# Substitutions in a nanobody designed against a Bradyrhizobium DUF1488 protein

The starting design is a 121-residue nanobody modelled against a DUF1488 domain-containing protein from Bradyrhizobium. Structures and binding changes alike are computed rather than measured, with each outcome reflecting how a variant's predicted interface is rated.

Target: MALEQACFTSFEYDRMIVRFSMRDGAKVIPCAISTSAMDELEGAGRAASSEREAQFMRLRARVEARAAVKYMAGEFEGVPAGIILRSIDFRKPK

Starting nanobody: QVQLVESGGGLVQAGDSLRLSCAASGLTSSDSILGWFRQAPGREREFVASIESASGIKYGTDSVKGRFAISRDNAKNTMYLQMNSLKPEDTAVYYCAALVFLSDGSAKLYWGQGTQVTVSS

In silico complex, binder last:
């Protein structure tokens, strides 16, 4: 059994985040990534709000991999507990 | 291709020790992350401990801090969880997990079938 791919849930304009989920069998793991993190990853400037789902789909593999690292390190936050990705999570340490 | 097989579970008394083993096969990446999760009846699977294969950096949840130690035998491609001072609250099915990084930047997460640990008072 393997963790299933990240599935887009919604873009939350008021919070400037994209919500997505990852699955572990029947268990749904709530996740979010900031729009600034996605823009920084792509490097093409600020994406339009209407393009956020498409942007997420282009970045899915990298977003999925980084969320999985937090999952394997036990780095959960929020209520309900989940995985939140921000720009700092994609910058090289040191 | 990647297969994970847990062993070492059993029925023990509170205060006892156990060592769990996870034999990994088909694991070809040096920058994988290996870990242990557990699931008690009626509860969600929770993180216990993990180790980065390349760096050796270890992570562990607070509830097992000082009692459980994760380690890896590179020669045998085997990961261990040393569990000391076991409590009834540690009763669960323990799952081995491996996060494997691929050349295209993606990652896959693999799970073992689990091994039962039961701690009686």
């Amino acid at each position: 059994m393997a963790l299933e791919q990240a599935c887009f849930t919604s873009f939350e304009y008021d919070r400037m985040i994209v919500r997505f989920s990852m699955r572990d069998g029947a268990k749904v793991i709530p996740c979010a990534i900031s729009t600034s993190a996605m823009d920084e990853l792509e490097g093409a400037g600020r994406a339009a709000s209407s393009e956020r789902e498409a942007q997420f789909m282009r970045l899915r593999a990298r977003v999925e991999a980084r969320a999985a690292v937090k999952y394997m390190a036990g780095e959960f936050e929020g209520v309900p507990a989940g995985i939140i990705l921000r720009s700092i999570d994609f910058r090289k340490p040191k | 291709q990647v297969q994970l097989v847990e062993s070492g579970g059993g029925l023990v008394q509170a205060g006892d020790s156990l060592r769990l083993s996870c034999a990994a096969s088909g694991l070809t990446s040096s920058d994988s992350i290996l870990g242990w999760f557990r699931q008690a009846p009626g509860r969600e699977r929770e993180f216990v401990a993990s180790i980065e294969s390349a760096s050796g950096i270890k992570y562990g949840t607070d509830s097992v801090k000082g009692r459980f130690a994760i380690s890896r035998d590179n020669a045998k491609n085997t990961m261990y969880l040393q569990m000391n001072s076991l409590k009834p609250e540690d009763t669960a099915v323990y799952y081995c997990a491996a996060l494997v990084f691929l050349s295209d930047g993606s990652a896959k997460l693999y799970w073992g079938q689990g091994t039962q640990v039961t701690v009686s008072s």

Numbering is sequential along each chain and follows no antibody scheme.

The nanobody sits against a target helix, using framework residues as well as its three variable loops, the CDRs. Target M72 is surrounded by binder I33, F37, F47, A97, L99 and L109, and its backbone hydrogen-bonds to binder S50. Binder I33, L99 and F101 cover target V69, while binder F37, L109 and W111 meet target Y71. Framework residues E44 and R45 form salt bridges with target K27 and D24, respectively.

Every substitution is in the binder. Each trial is built on, and compared with, the best design so far, called the template.

## 1. S106G

S106G, in CDR3, is predicted to be strongly deleterious. The serine only grazes target A61 and A65, yet the variant cannot be placed reliably on the target. The contacts do not explain this, though glycine's flexibility may loosen the loop.

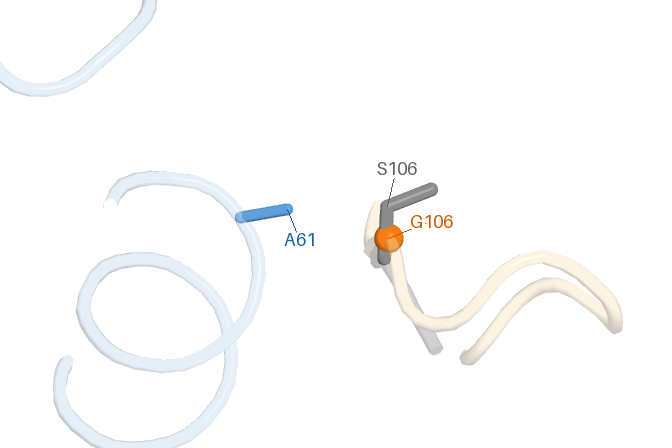
S106G overlaid on the template's pose, with the old side chain in gray, the new residue in orange and target A61 in blue. Here and below, any dashes link polar atoms that lie close in one sampled model; the text follows the consensus of the predictions, so the two can differ.

## 2. L99P and S106I

Together, the CDR3 substitutions L99P and S106I sharply reduce predicted binding. In the template, L99 lies against target A68, V69 and M72, whereas the variant has no dependable pose. Proline shortens that hydrophobic reach and constrains the backbone, but either substitution could be responsible.

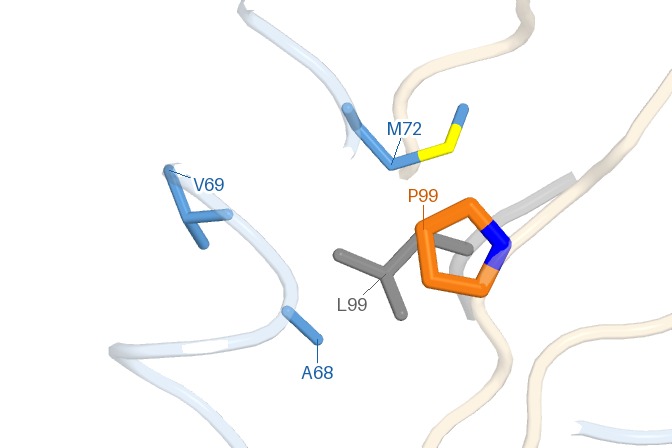
L99P laid onto the template's pose beside target A68, V69 and M72.

## 3. L99V and L109W

Pairing L99V with L109W in CDR3 is predicted to destabilize the complex greatly. Both leucines touch target M72, and L109 also reaches target L3 and Y71. No clear binding mode remains, perhaps because shrinking one side chain and enlarging the other spoils the fit around the methionine.

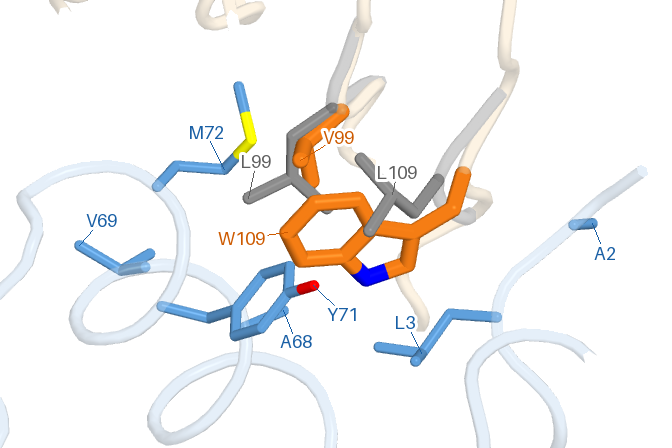
L99V and L109W on the template's pose, with target A2, L3, A68, V69, Y71 and M72.

## 4. I33Y and D104E

With I33Y in CDR1 and D104E in CDR3, predicted binding is improved. Y33 keeps the isoleucine's contacts with target V69 and M72, and its broad ring may cover them more fully. Neither acid at position 104 holds a steady target contact. That points toward the tyrosine, although the trial cannot separate the two. Both enter the template.

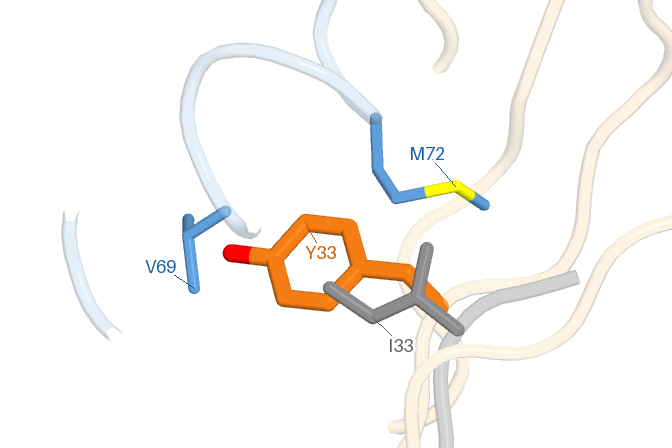
I33Y beside target V69 and M72.

## 5. L99I

L99I alone is predicted to be highly deleterious. The leucine's packing against target A68, V69 and M72 gives way to an uncertain pose. Isoleucine has the same size and similar hydrophobicity but branches closer to the backbone, so this site appears to select for shape.

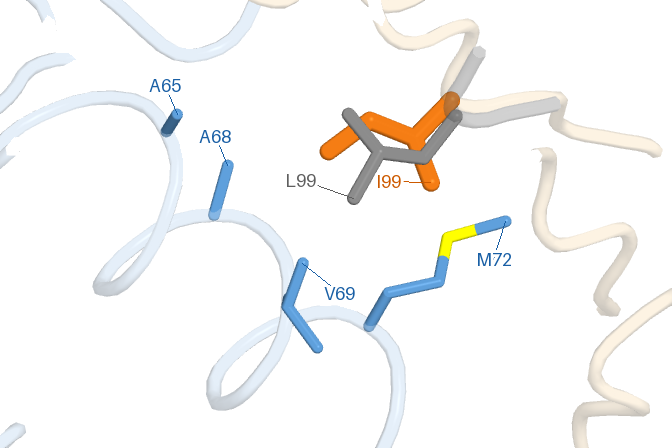
L99I with target A65, A68, V69 and M72.

## 6. I57K

In CDR2, I57K is predicted to be beneficial. Neither residue contacts the target consistently, and binder W111 loses a contact with target A2, so the contacts offer no explanation. Lysine may simply suit a position facing water. K57 is carried forward.

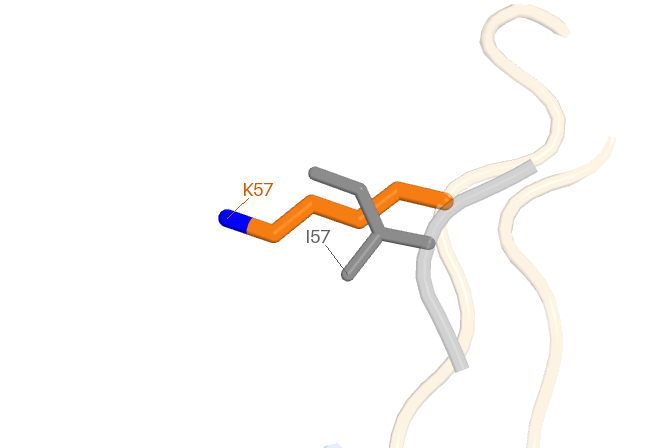
I57K, with no target residue near enough to draw.

## 7. G105D

Predicted binding is essentially unchanged by G105D. This CDR3 glycine skims target A61, R62 and A65, while the aspartate rests against R62 and forms a salt bridge with it. Such ion pairs can yield little net gain, because both charges must give up some contact with water. The template keeps G105.

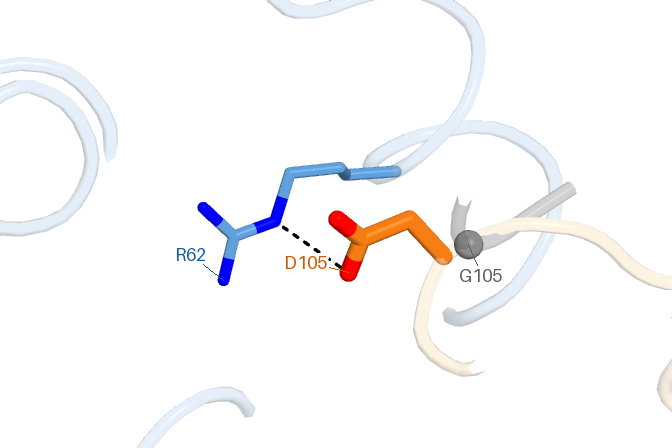
G105D next to target R62.

## 8. G35E

G35E, in CDR1, is predicted to destabilize the complex severely. The glycine lies just within reach of target M72, and with glutamate the nanobody finds no convincing placement. A charged side chain probably lacks both room and water beside this hydrophobic cluster.

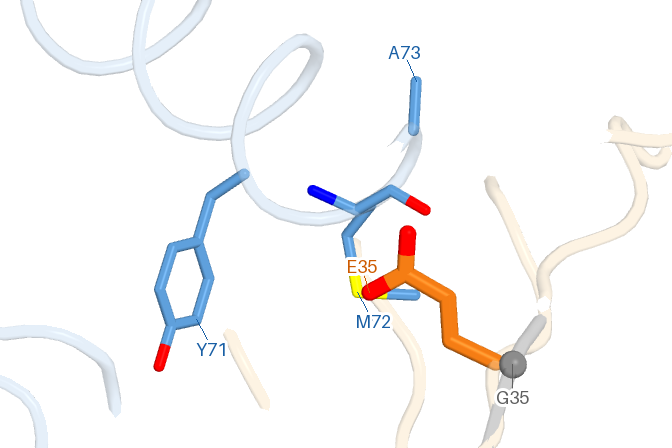
G35E superimposed on the template's pose near target Y71, M72 and A73.

## 9. L34Y and L99F

Combining L34Y in CDR1 with L99F greatly reduces predicted binding. L34 makes only glancing contact with target M72, whereas L99 sits directly on the target helix. The variant's pose is unresolved. A rigid ring at position 99 may crowd the helix, though the tyrosine could also disturb the nanobody's fold.

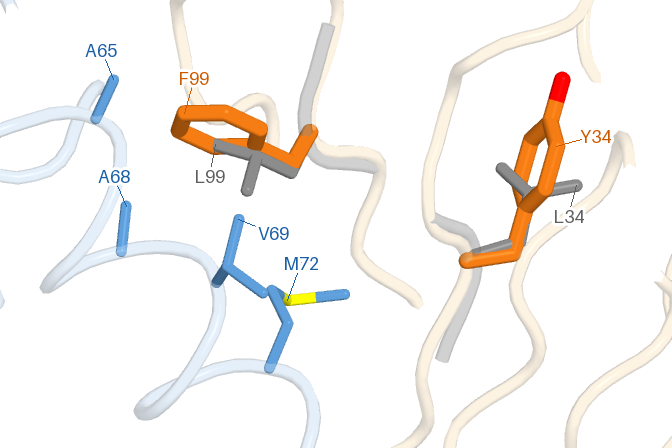
L34Y and L99F on the template's pose, with target A65, A68, V69 and M72.

## 10. L34W and L109W

The pair L34W and L109W is predicted to be strongly deleterious. Two bulky rings replace leucines, one at the fringe of target M72 and one against target L3, Y71 and M72, and no reliable pose emerges. L109W is shared with trial 3, which casts suspicion on it without isolating it.

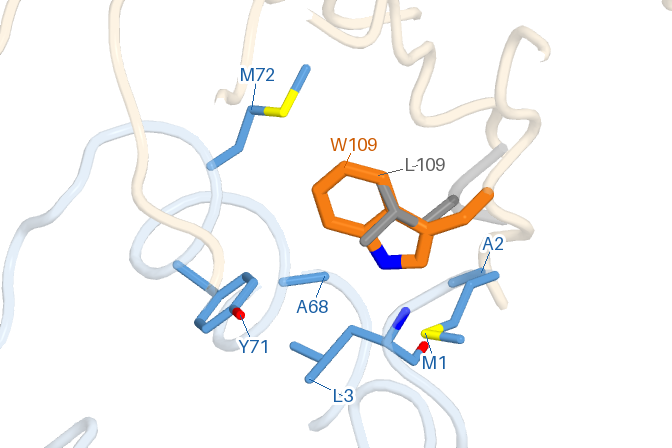
L109W overlaid on the template's pose among target M1, A2, L3, A68, Y71 and M72.

## 11. F101I and G105D

F101I and G105D, both in CDR3, are together predicted to stabilize the complex. I101 retains the phenylalanine's contact with target V69, and D105 settles against target A61 and R62. The salt bridge to R62 now comes from binder E104, while binder W111 loses a hydrogen bond to the backbone of target M1.

G105D alone is neutral on this same template in trial 7, so the gain seems to need I101, acting either by itself or with the aspartate. Both substitutions join the template.

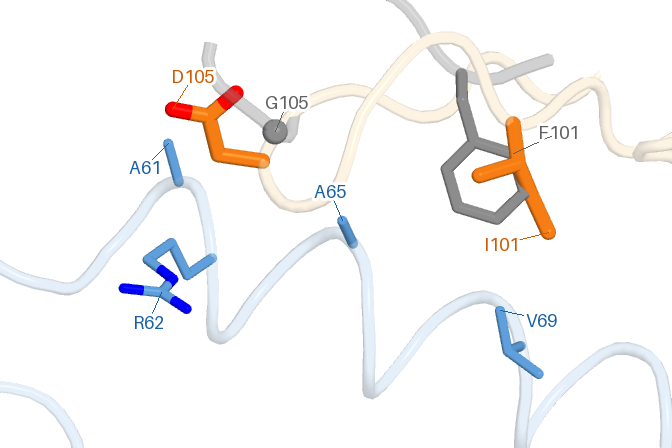
F101I and G105D with target A61, R62, A65 and V69.

## 12. L102Y

L102Y is predicted to be neutral. Neither leucine nor tyrosine makes a lasting target contact from this CDR3 position, which probably explains why the larger ring matters so little. The template retains leucine.

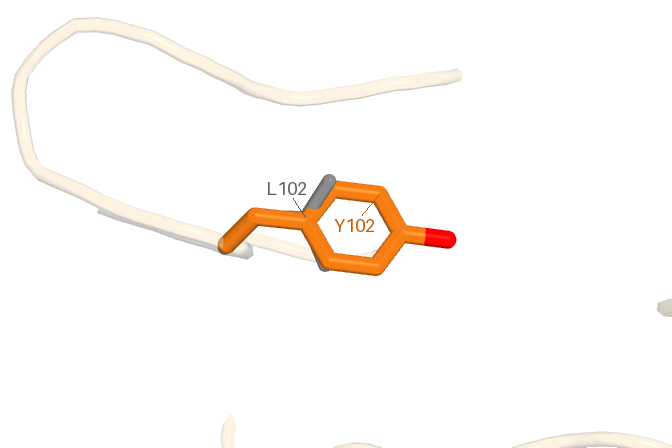
L102Y, with no target residue close enough to show.

## 13. G35W and S106R

Predicted binding is much reduced with G35W and S106R. The original residues lightly touch target M72 and A65, respectively, and the variant has no well-defined pose. Tryptophan probably overfills the space at position 35, but trial 1 shows that position 106 is also sensitive.

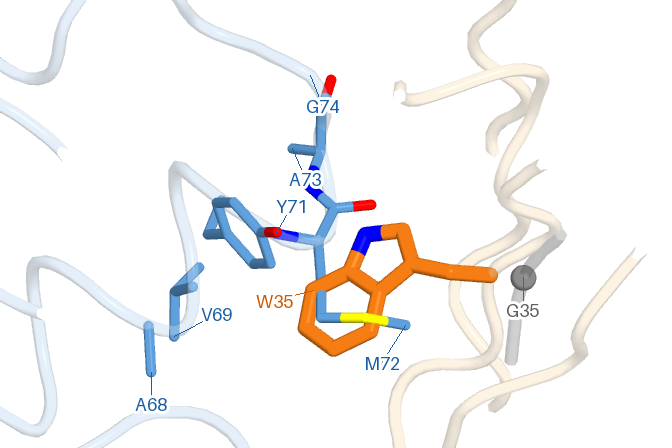
G35W laid onto the template's pose, with target A68, V69, Y71, M72, A73 and G74.

## 14. G35D

On its own, G35D is predicted to be severely deleterious. Aspartate is shorter than glutamate, yet placing it near target M72 again leaves the binding mode uncertain. Lack of space would account for all three replacements of G35, with buried charge a possible extra cost for the acids.

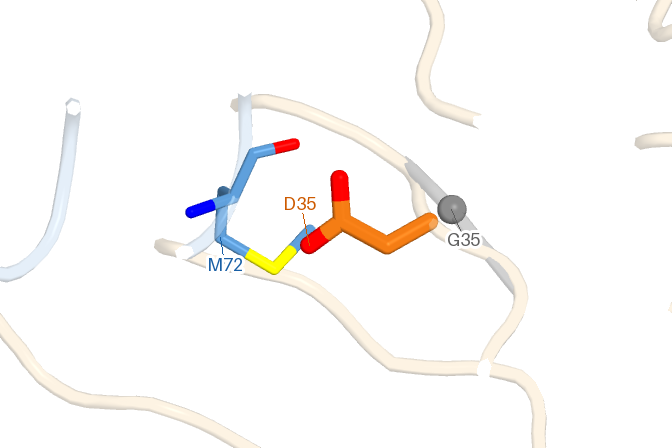
G35D on the template's pose beside target M72.

## 15. A97F and E104D

Making A97F and E104D in CDR3 is predicted to destabilize the complex greatly. In the template, A97 touches target M72 and E104 pairs with target R62, but the variant cannot be positioned with confidence. Since the starting design accommodates D104, crowding by phenylalanine seems the likelier cause, though the shorter acid might also lose the salt bridge.

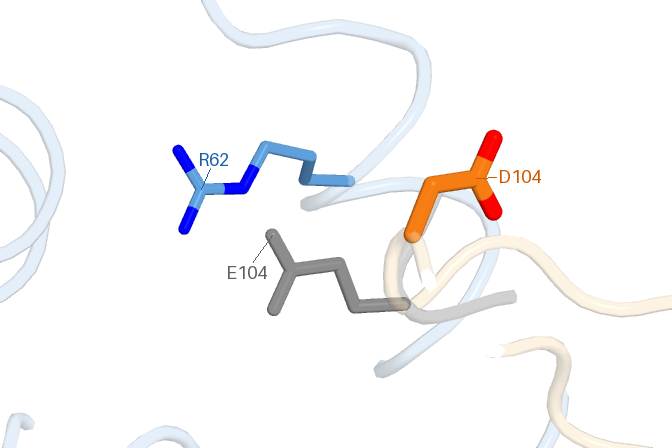
E104D near target R62.

## 16. Y33F and L99M

With Y33F and L99M, predicted binding is reduced. F33 still meets target V69 and M72 and adds A73, while M99 keeps the leucine's partners, target A68, V69 and M72. Elsewhere, binder F47 loses target M72, and binder L109 exchanges target Y71 for A2. These shifts suggest a poorer fit across the cluster, which could stem from either substitution.

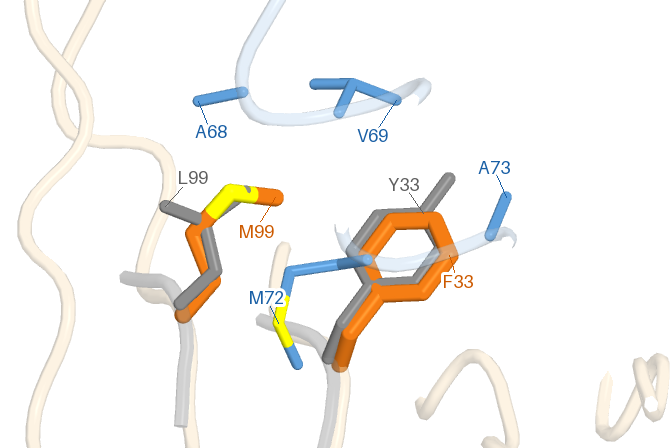
Y33F and L99M with target A68, V69, M72 and A73.

## 17. L34M

L34M leaves predicted binding about the same. Like leucine, methionine only brushes target M72, and binder W111 regains its hydrogen bond to the backbone of target M1 without evident benefit. A flexible side chain of similar size seems acceptable here, but the template keeps L34.

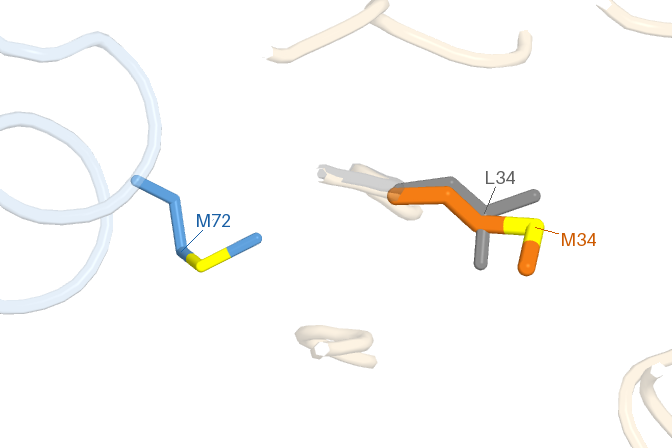
L34M beside target M72.

## The final design

The best design is the template from trial 11, carrying I33Y, I57K, F101I, D104E and G105D. Its predicted binding is greatly improved over the start, and its interface is modelled with confidence.

Final nanobody: QVQLVESGGGLVQAGDSLRLSCAASGLTSSDSYLGWFRQAPGREREFVASIESASGKKYGTDSVKGRFAISRDNAKNTMYLQMNSLKPEDTAVYYCAALVILSEDSAKLYWGQGTQVTVSS

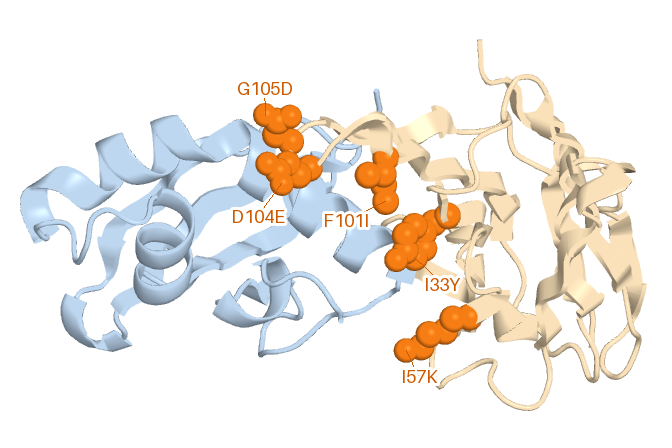
The final complex, with the target pale blue, the binder pale orange and the side chains that differ from the start as orange spheres.

## What this target wants from a binder

The predictions favor a closely fitted hydrophobic surface around target M72, V69 and Y71. The binder supplies aromatic rings at Y33, F37, F47 and W111, aliphatic side chains at L99, I101 and L109, and very small residues at G35 and A97 that appear to leave room for the methionine. The evidence is clearest for G35 and L99, where single substitutions cause large predicted losses.

Around this core, the favored design has polar partners: binder S50 for the backbone of target M72, binder R45 for target D24, and the acidic binder pair E104 and D105 near target R62. The predictions also prefer lysine to isoleucine at binder position 57 and serine to glycine at 106, despite little or no target contact.

They argue against adding a side chain at binder position 35 or reshaping L99. Less certainly, because those substitutions come in pairs, they disfavor large rings at binder positions 34, 97 and 109. An extra salt bridge or hydrogen bond need not improve predicted binding, so preserving the fit around target M72 comes first.